# Side-chain swaps in a minibinder against a HicA family toxin

The target is a bacterial HicA family toxin from a type II toxin-antitoxin system: MVALPACNGRAVIRALERPGFTVIRVAGSHHVMRHGAPPQRTVTVPMHNWHELKRATLASILRQADISVEAFFDLL

The starting design is a 93-residue minibinder: MRSVRAEIEAKDGSTLIITADEENAHFDDESLATMRADATIIDADGNEITLEGAQVHIYYDEEEDEWYVLIFAADGRDYEYIAAKIEIEVIEN

Structure prediction before any mutation:
């Protein structure tokens, strides 16, 4: 099992844009990202400037995006 | 088989009732929960809609000191609420 990387919300947003997620709106401090290809996937990413995401939060984001840890490393 | 039921009172007066099989509900800490769920939204006037197979995201926004509940319907409609009260239980079936 590959360990999750340390990264902040901005890095996650940039990484998810590569496979086609786009920010569709902001809800509080969270950016809502959506990939429109069926099945539609929606992810919320906390954006607290330079703050590193909790490991569990990043794991949840990758699950919402249906992206493996290995694939995520390739997107960083 | 267990299921997760969330009953949420939103600050706008709406009541949200969210039900998911436990395997489709993920709680990663006190600041984020995500589910593939059926959601019933009852507004302050009692009008009710039911969304099957929606995605539901519940998170605490530290900057605003508010709990957000986002519901993304399968047909692309989005709903956003700020919760006044959140109750979540696991139900044995």
């Amino acid at each position: 099992m590959v360990a999750l990387p340390a990264c902040n919300g901005r890095a996650v947003i940039r990484a998810l844009e590569r496979p086609g997620f786009t920010v569709i709106r902001v809800a509080g401090s969270h950016h809502v990202m959506r990939h429109g290809a069926p099945p539609q996937r929606t992810v919320t990413v906390p954006m607290h400037n330079w703050h590193e995401l909790k490991r569990a939060t990043l794991a949840s984001i990758l699950r919402q995006a249906d992206i493996s840890v290995e694939a995520f490393f390739d997107l960083l | 088989m267990r299921s997760v039921r969330a009953e949420i009172e939103a600050k706008d007066g709406s009541t949200l009732i969210i039900t998911a099989d436990e395997e489709n509900a993920h709680f990663d800490d006190e600041s984020l929960a995500t589910m593939r769920a059926d959601a019933t939204i009852i507004d302050a006037d009692g009008n009710e809609i039911t969304l099957e197979g929606a995605q539901v995201h519940i998170y605490y926004d530290e900057e605003e000191d508010e709990w957000y509940v986002l519901i993304f319907a399968a047909d692309g409609r989005d709903y956003e609420y700020i919760a006044a009260k959140i109750e979540i239980e696991v139900i044995e079936n």

The site on the target includes strand residues (Arg25, Ala27, His30, Val32, Arg34 and Thr42 to Thr44), loop residues (Gly28, Ser29, His48 and Lys54) and helical residues (Ala56, Thr57, Ser60, Arg63 and Gln64). All structures and changes in binding described here are computed predictions, and none has been checked by experiment. Each candidate is built on and compared with the template, meaning the best design so far.

1. What does S31E/Y59F do to the starting design? The modelled interface improves, and this candidate becomes the template. Binder Ser31 has no lasting partner, whereas the longer, acidic Glu31 forms a salt bridge with target Lys54. Removing the hydroxyl at binder position 59 costs a hydrogen bond to the target's Ala27 backbone, but the ring stays against His30 and also meets Thr44. Either swap could account for the gain.

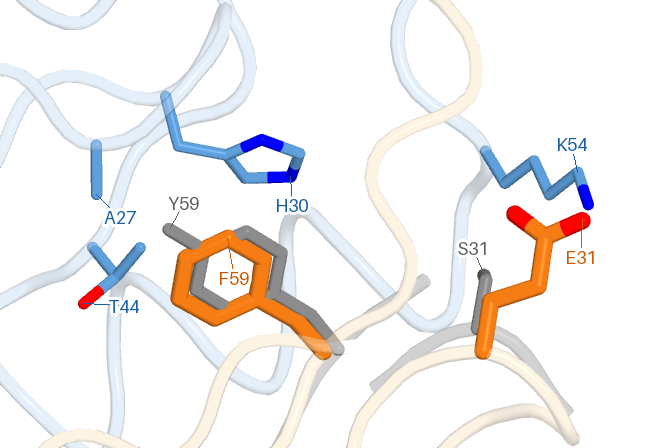
S31E and Y59F are shown with old side chains in gray, new ones in orange, and target Ala27, His30, Thr44 and Lys54 in blue. In every panel, a dashed line is a polar contact in that particular model; the text goes by what most predictions agree on, which may be fewer bonds.

2. How does H57L/E63Q fare? It comes out behind in the prediction. Binder His57 hydrogen-bonds to target Thr44 and rests against Val43, while leucine only grazes that surface. Binder Gln63 adds a hydrogen bond to target His48, but the loss of a polar partner for Thr44 may outweigh it.

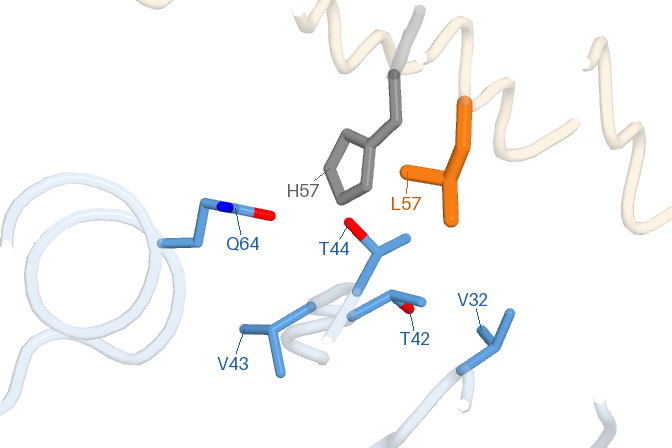
H57L is shown with target Val32, Thr42, Val43, Thr44 and Gln64.

3. Does D29S/F59L make a difference? Predicted affinity is about the same, so the template stays. The binder's loop loses the salt bridge from Asp29 to target Lys54, while Leu59 touches target His30 and Thr44 as phenylalanine does. That bridge seems dispensable here, though a new hydrogen bond from binder Thr34 to target Arg63 may compensate.

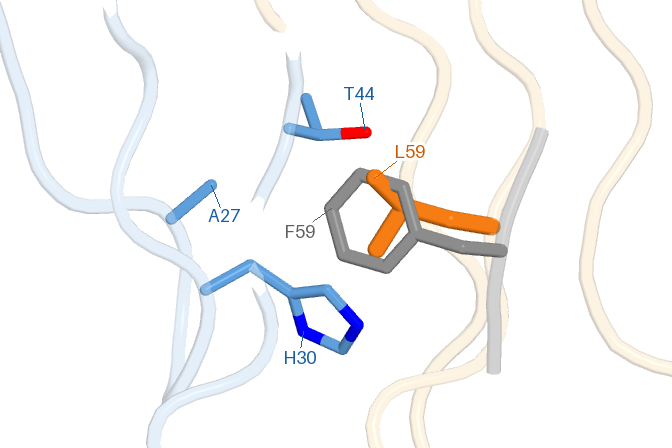
F59L appears beside target Ala27, His30 and Thr44.

4. What about F59L/L70F? The prediction is essentially level, and neither swap is kept. Binder Leu59 again preserves the contacts at its position, and Phe70 on the next strand reaches target Val32 as well as Ala27. Meanwhile binder Tyr68 loses its hold on target Gly28, so gains and losses may cancel.

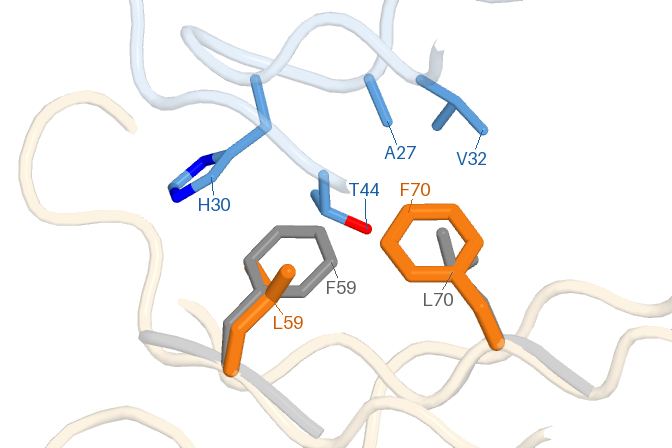
F59L and L70F are drawn with target Ala27, His30, Val32 and Thr44.

5. What follows from M35P/H57D? The modelled interaction gets stronger, and both swaps enter the template. Binder Asp57 gives up histidine's contact with target Val43 but keeps the hydrogen bond to Thr44 and sits against that residue. Together with the leucine result, this suggests that the threonine hydroxyl favors a polar partner. Binder Pro35 only brushes target Gln64, where methionine has no steady contact, though it might help by stiffening its loop.

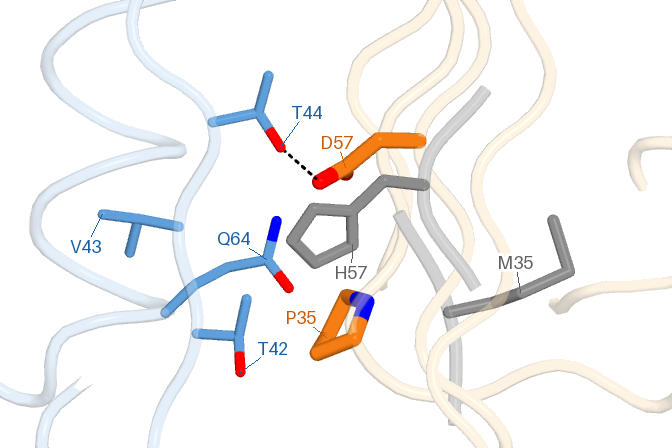
M35P and H57D are shown with target Thr42, Val43, Thr44 and Gln64.

6. How does H26E/E31V compare? Predicted affinity decreases. Binder Glu26 trades histidine's contact with target Ala56 for a hydrogen bond to Ser60 and a salt bridge to Arg63. The nonpolar binder Val31, however, loses glutamate's bonds to target Lys54 and Thr57, which plausibly costs more than position 26 gains.

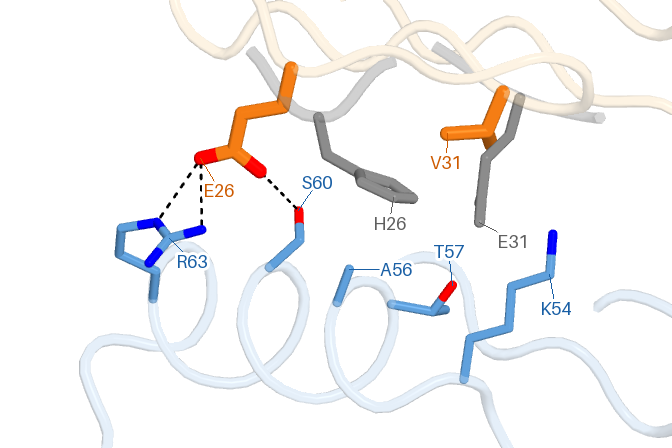
H26E and E31V appear with target Lys54, Ala56, Thr57, Ser60 and Arg63.

7. Where does Q55D/F59L land? It comes out far behind in the prediction. From its strand, binder Gln55 hydrogen-bonds to the target's Thr42 backbone and to Gln64, and the shorter aspartate holds neither. Since F59L is tolerated in earlier candidates and keeps its contacts here, Q55D is the likelier cause.

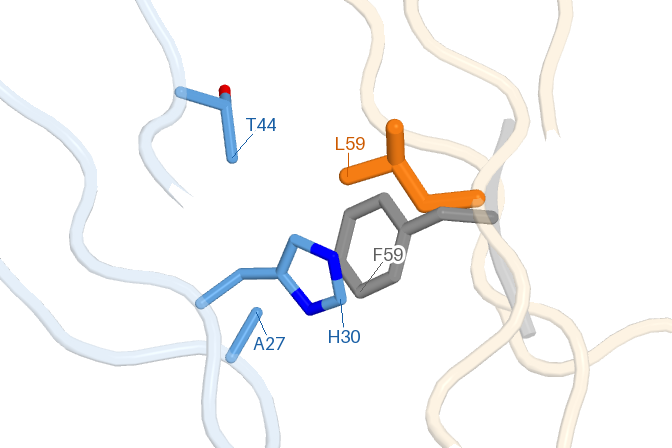
F59L is drawn with target Ala27, His30 and Thr44.

8. What is the effect of F59I/F72H? The modelled interface deteriorates sharply. Binder Ile59 retains contact with target His30 but loses Thr44. Binder His72 still touches target Thr42 and gains a hydrogen bond to Arg34, yet leaves Val32, which phenylalanine covers. Poorer nonpolar packing at either position could be responsible.

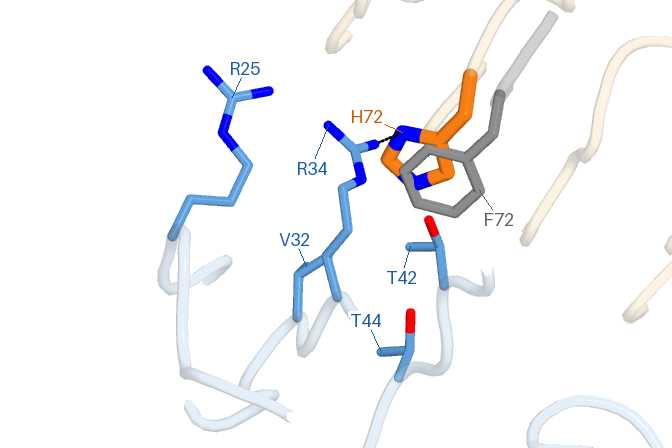
F72H is shown among target Arg25, Val32, Arg34, Thr42 and Thr44.

9. What happens with D61L/E62R? The modelled interaction gets weaker. Binder Asp61 hydrogen-bonds to target Ser29, including its backbone, and to His30. Leucine's side chain cannot make these bonds and keeps only the contact with target Gly28. Binder Arg62 loses merely a glancing contact with target His48, so position 61 probably matters more.

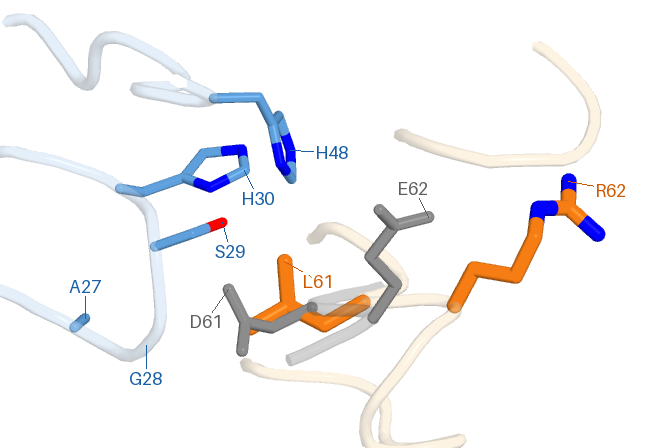
D61L and E62R appear with target Gly28, Ser29, His30 and His48.

10. How does the template respond to Y68F/F72A? Its predicted affinity decreases. Binder Phe68 still lies against target Ala27 and Gly28 but lacks the hydroxyl that bonds to the Gly28 backbone, and the small binder Ala72 does not reach target Val32. Binder Glu31 also loses its contacts, so the cost cannot be assigned to one place.

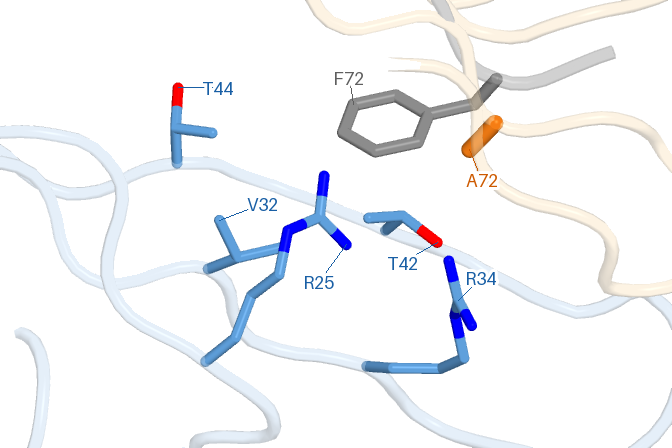
F72A is drawn with target Arg25, Val32, Arg34, Thr42 and Thr44.

11. What does T34I/Y68L change? The modelled interface deteriorates. Binder Leu68 keeps target Ala27 but loses both the packing and the hydrogen bond at Gly28. Binder Ile34 gives up only a faint contact with target Gln64, which points to the missing tyrosine as the more likely explanation.

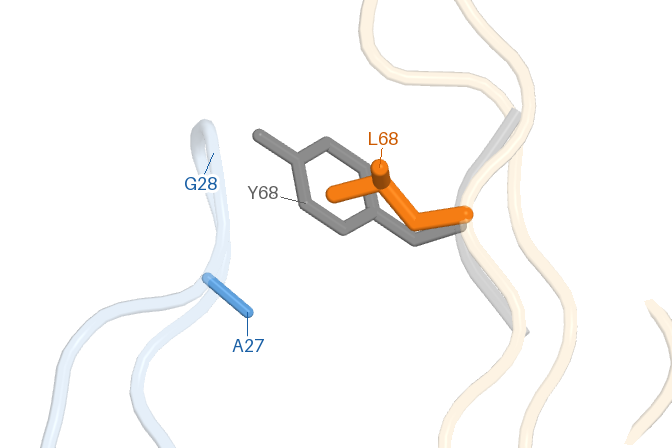
Y68L is shown beside target Ala27 and Gly28.

12. Does E63D/E80Q shift the prediction? It hardly moves, and the template is retained. Binder Gln80 replaces a salt bridge to target Arg25 with a hydrogen bond, so a neutral polar partner may suffice there. Binder Asp63 only skims target Ser29 and His48, where glutamate rests against Ser29.

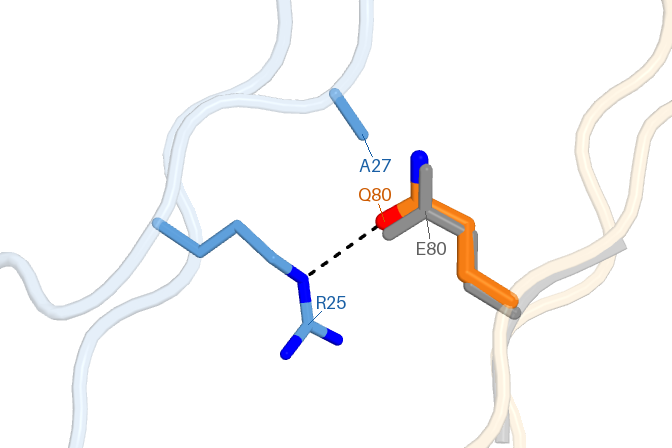
E80Q appears with target Arg25 and Ala27.

13. How does E31S/F72H turn out? Predicted affinity decreases steeply. Returning binder position 31 to serine removes its bonds to target Lys54 and Thr57, and binder His72 again exchanges contact with target Val32 for a hydrogen bond to Arg34. Both candidates with His72 fall far behind, suggesting a poor trade, although neither tests it alone.

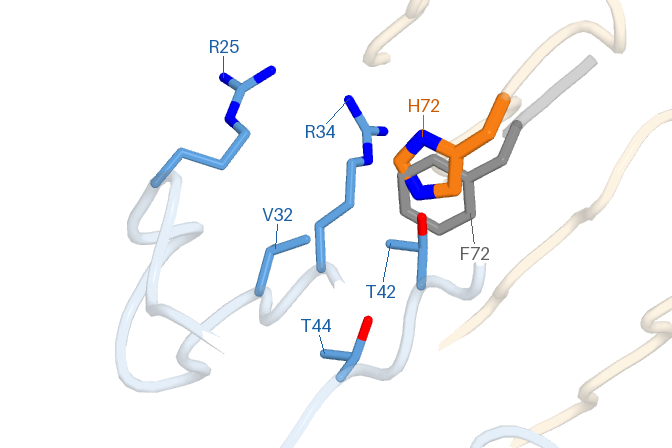
F72H is drawn beside target Arg25, Val32, Arg34, Thr42 and Thr44.

14. What comes of E30F/Q55H? The modelled interaction gets much weaker. Binder Glu30 forms a salt bridge from its loop to target Lys54, which the uncharged phenylalanine scarcely meets. Binder His55 preserves the hydrogen bonds to target Thr42 and Gln64 but no longer nestles against Thr42. The lost charge pair and the looser fit may both contribute.

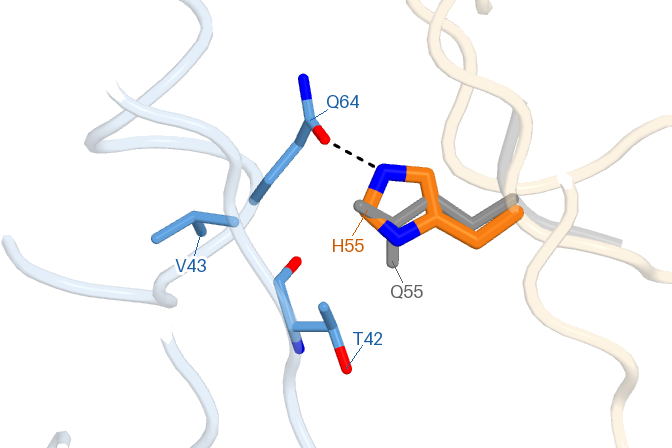
Q55H is shown with target Thr42, Val43 and Gln64.

15. And Q55R/F72Y? This candidate comes out behind in the prediction. Binder Arg55 keeps the bond to the target's Thr42 backbone but loses the packing there and the hydrogen bond to Gln64. Binder Tyr72 retains phenylalanine's contacts and adds a hydrogen bond to target Thr44, making arginine the more evident suspect.

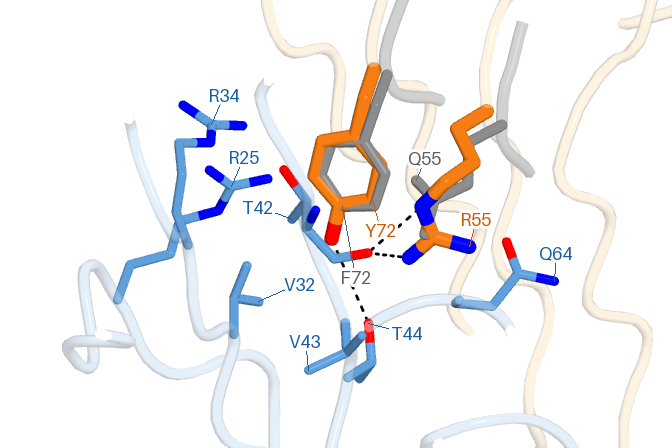
Q55R and F72Y appear with target residues including Val32, Thr42, Thr44 and Gln64.

16. What does E63S/E64D do? Predicted affinity increases, and this candidate becomes the template. In the binder's loop, Ser63 hydrogen-bonds to the backbone of target Ser29, a residue that glutamate simply leans on, while Asp64 touches target Gly28 more lightly than Glu64. Shorter side chains may let this region settle, since binder Phe59 gains contact with target Ala27, and binder Asp61 fits against target His30. The gain comes despite lost salt bridges from binder Glu31 and Asp78 to target Lys54 and Arg25, respectively.

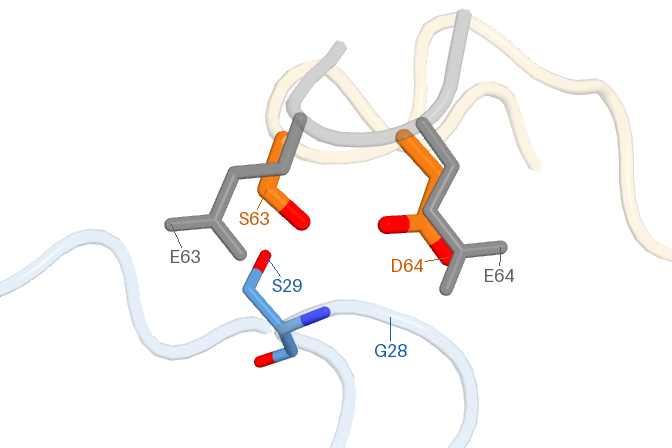
E63S and E64D are drawn with target Gly28 and Ser29.

17. How does F59L/D64E compare? The modelled interface deteriorates, and the template stays. Binder Leu59 misses the contact that phenylalanine now makes with target Ala27. Binder Glu64 again lies against target Gly28, and binder Ser63 loses its bond to the target's Ser29 backbone. Either loss could explain why this pair costs something when F59L is tolerated in candidates 3 and 4.

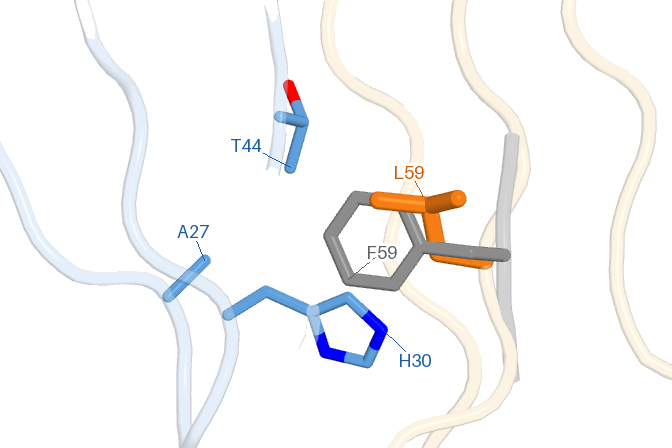
F59L is shown next to target Ala27, His30 and Thr44.

The best design overall is candidate 16, which carries S31E/M35P/H57D/Y59F/E63S/E64D. It comes out far ahead of the start in the prediction, and its interface is modelled with confidence.

Its sequence is: MRSVRAEIEAKDGSTLIITADEENAHFDDEELATPRADATIIDADGNEITLEGAQVDIFYDESDDEWYVLIFAADGRDYEYIAAKIEIEVIEN

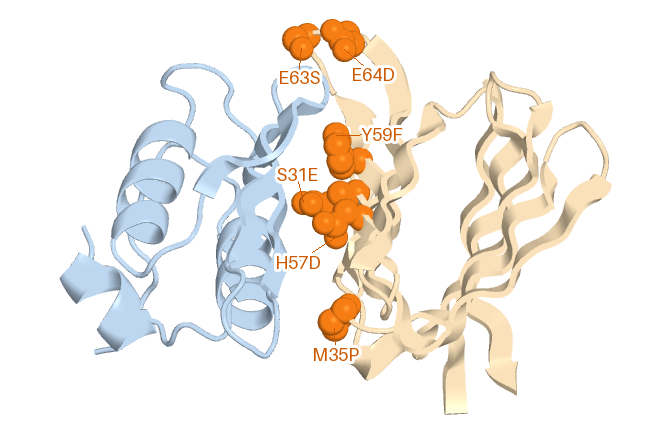
The whole final complex is shown with the target in pale blue, the binder in pale orange and the side chains that differ from the start as orange spheres.

What does this target want from a binder? The predictions favor a binder strand with well-matched side chains: Gln55 for target Thr42 and Gln64, Asp57 for Thr44, Phe59 for Ala27, His30 and Thr44, and Asp61 for Ser29 and His30. Beside it, they favor binder Tyr68 over target Ala27 and Gly28, binder Phe72 over target Val32 and Thr42, and short polar residues at binder loop positions 63 and 64.

Around this core, acidic side chains suit the target's basic residues. Binder Asp28 and Glu30 pair with target Lys54, and binder Asp78 and Glu80 with target Arg34 and Arg25, though glutamine appears adequate at position 80. Binder Glu31 ends up hydrogen-bonded to target Thr57.

Because the swaps come in pairs, preferences at single positions remain inferences. With that caution, the predictions disfavor nonpolar residues at binder positions 30, 31, 57 and 61, replacing Gln55 or Tyr68, and histidine or alanine at position 72. A new hydrogen bond or salt bridge often fails to improve the prediction when an established contact is lost along with it.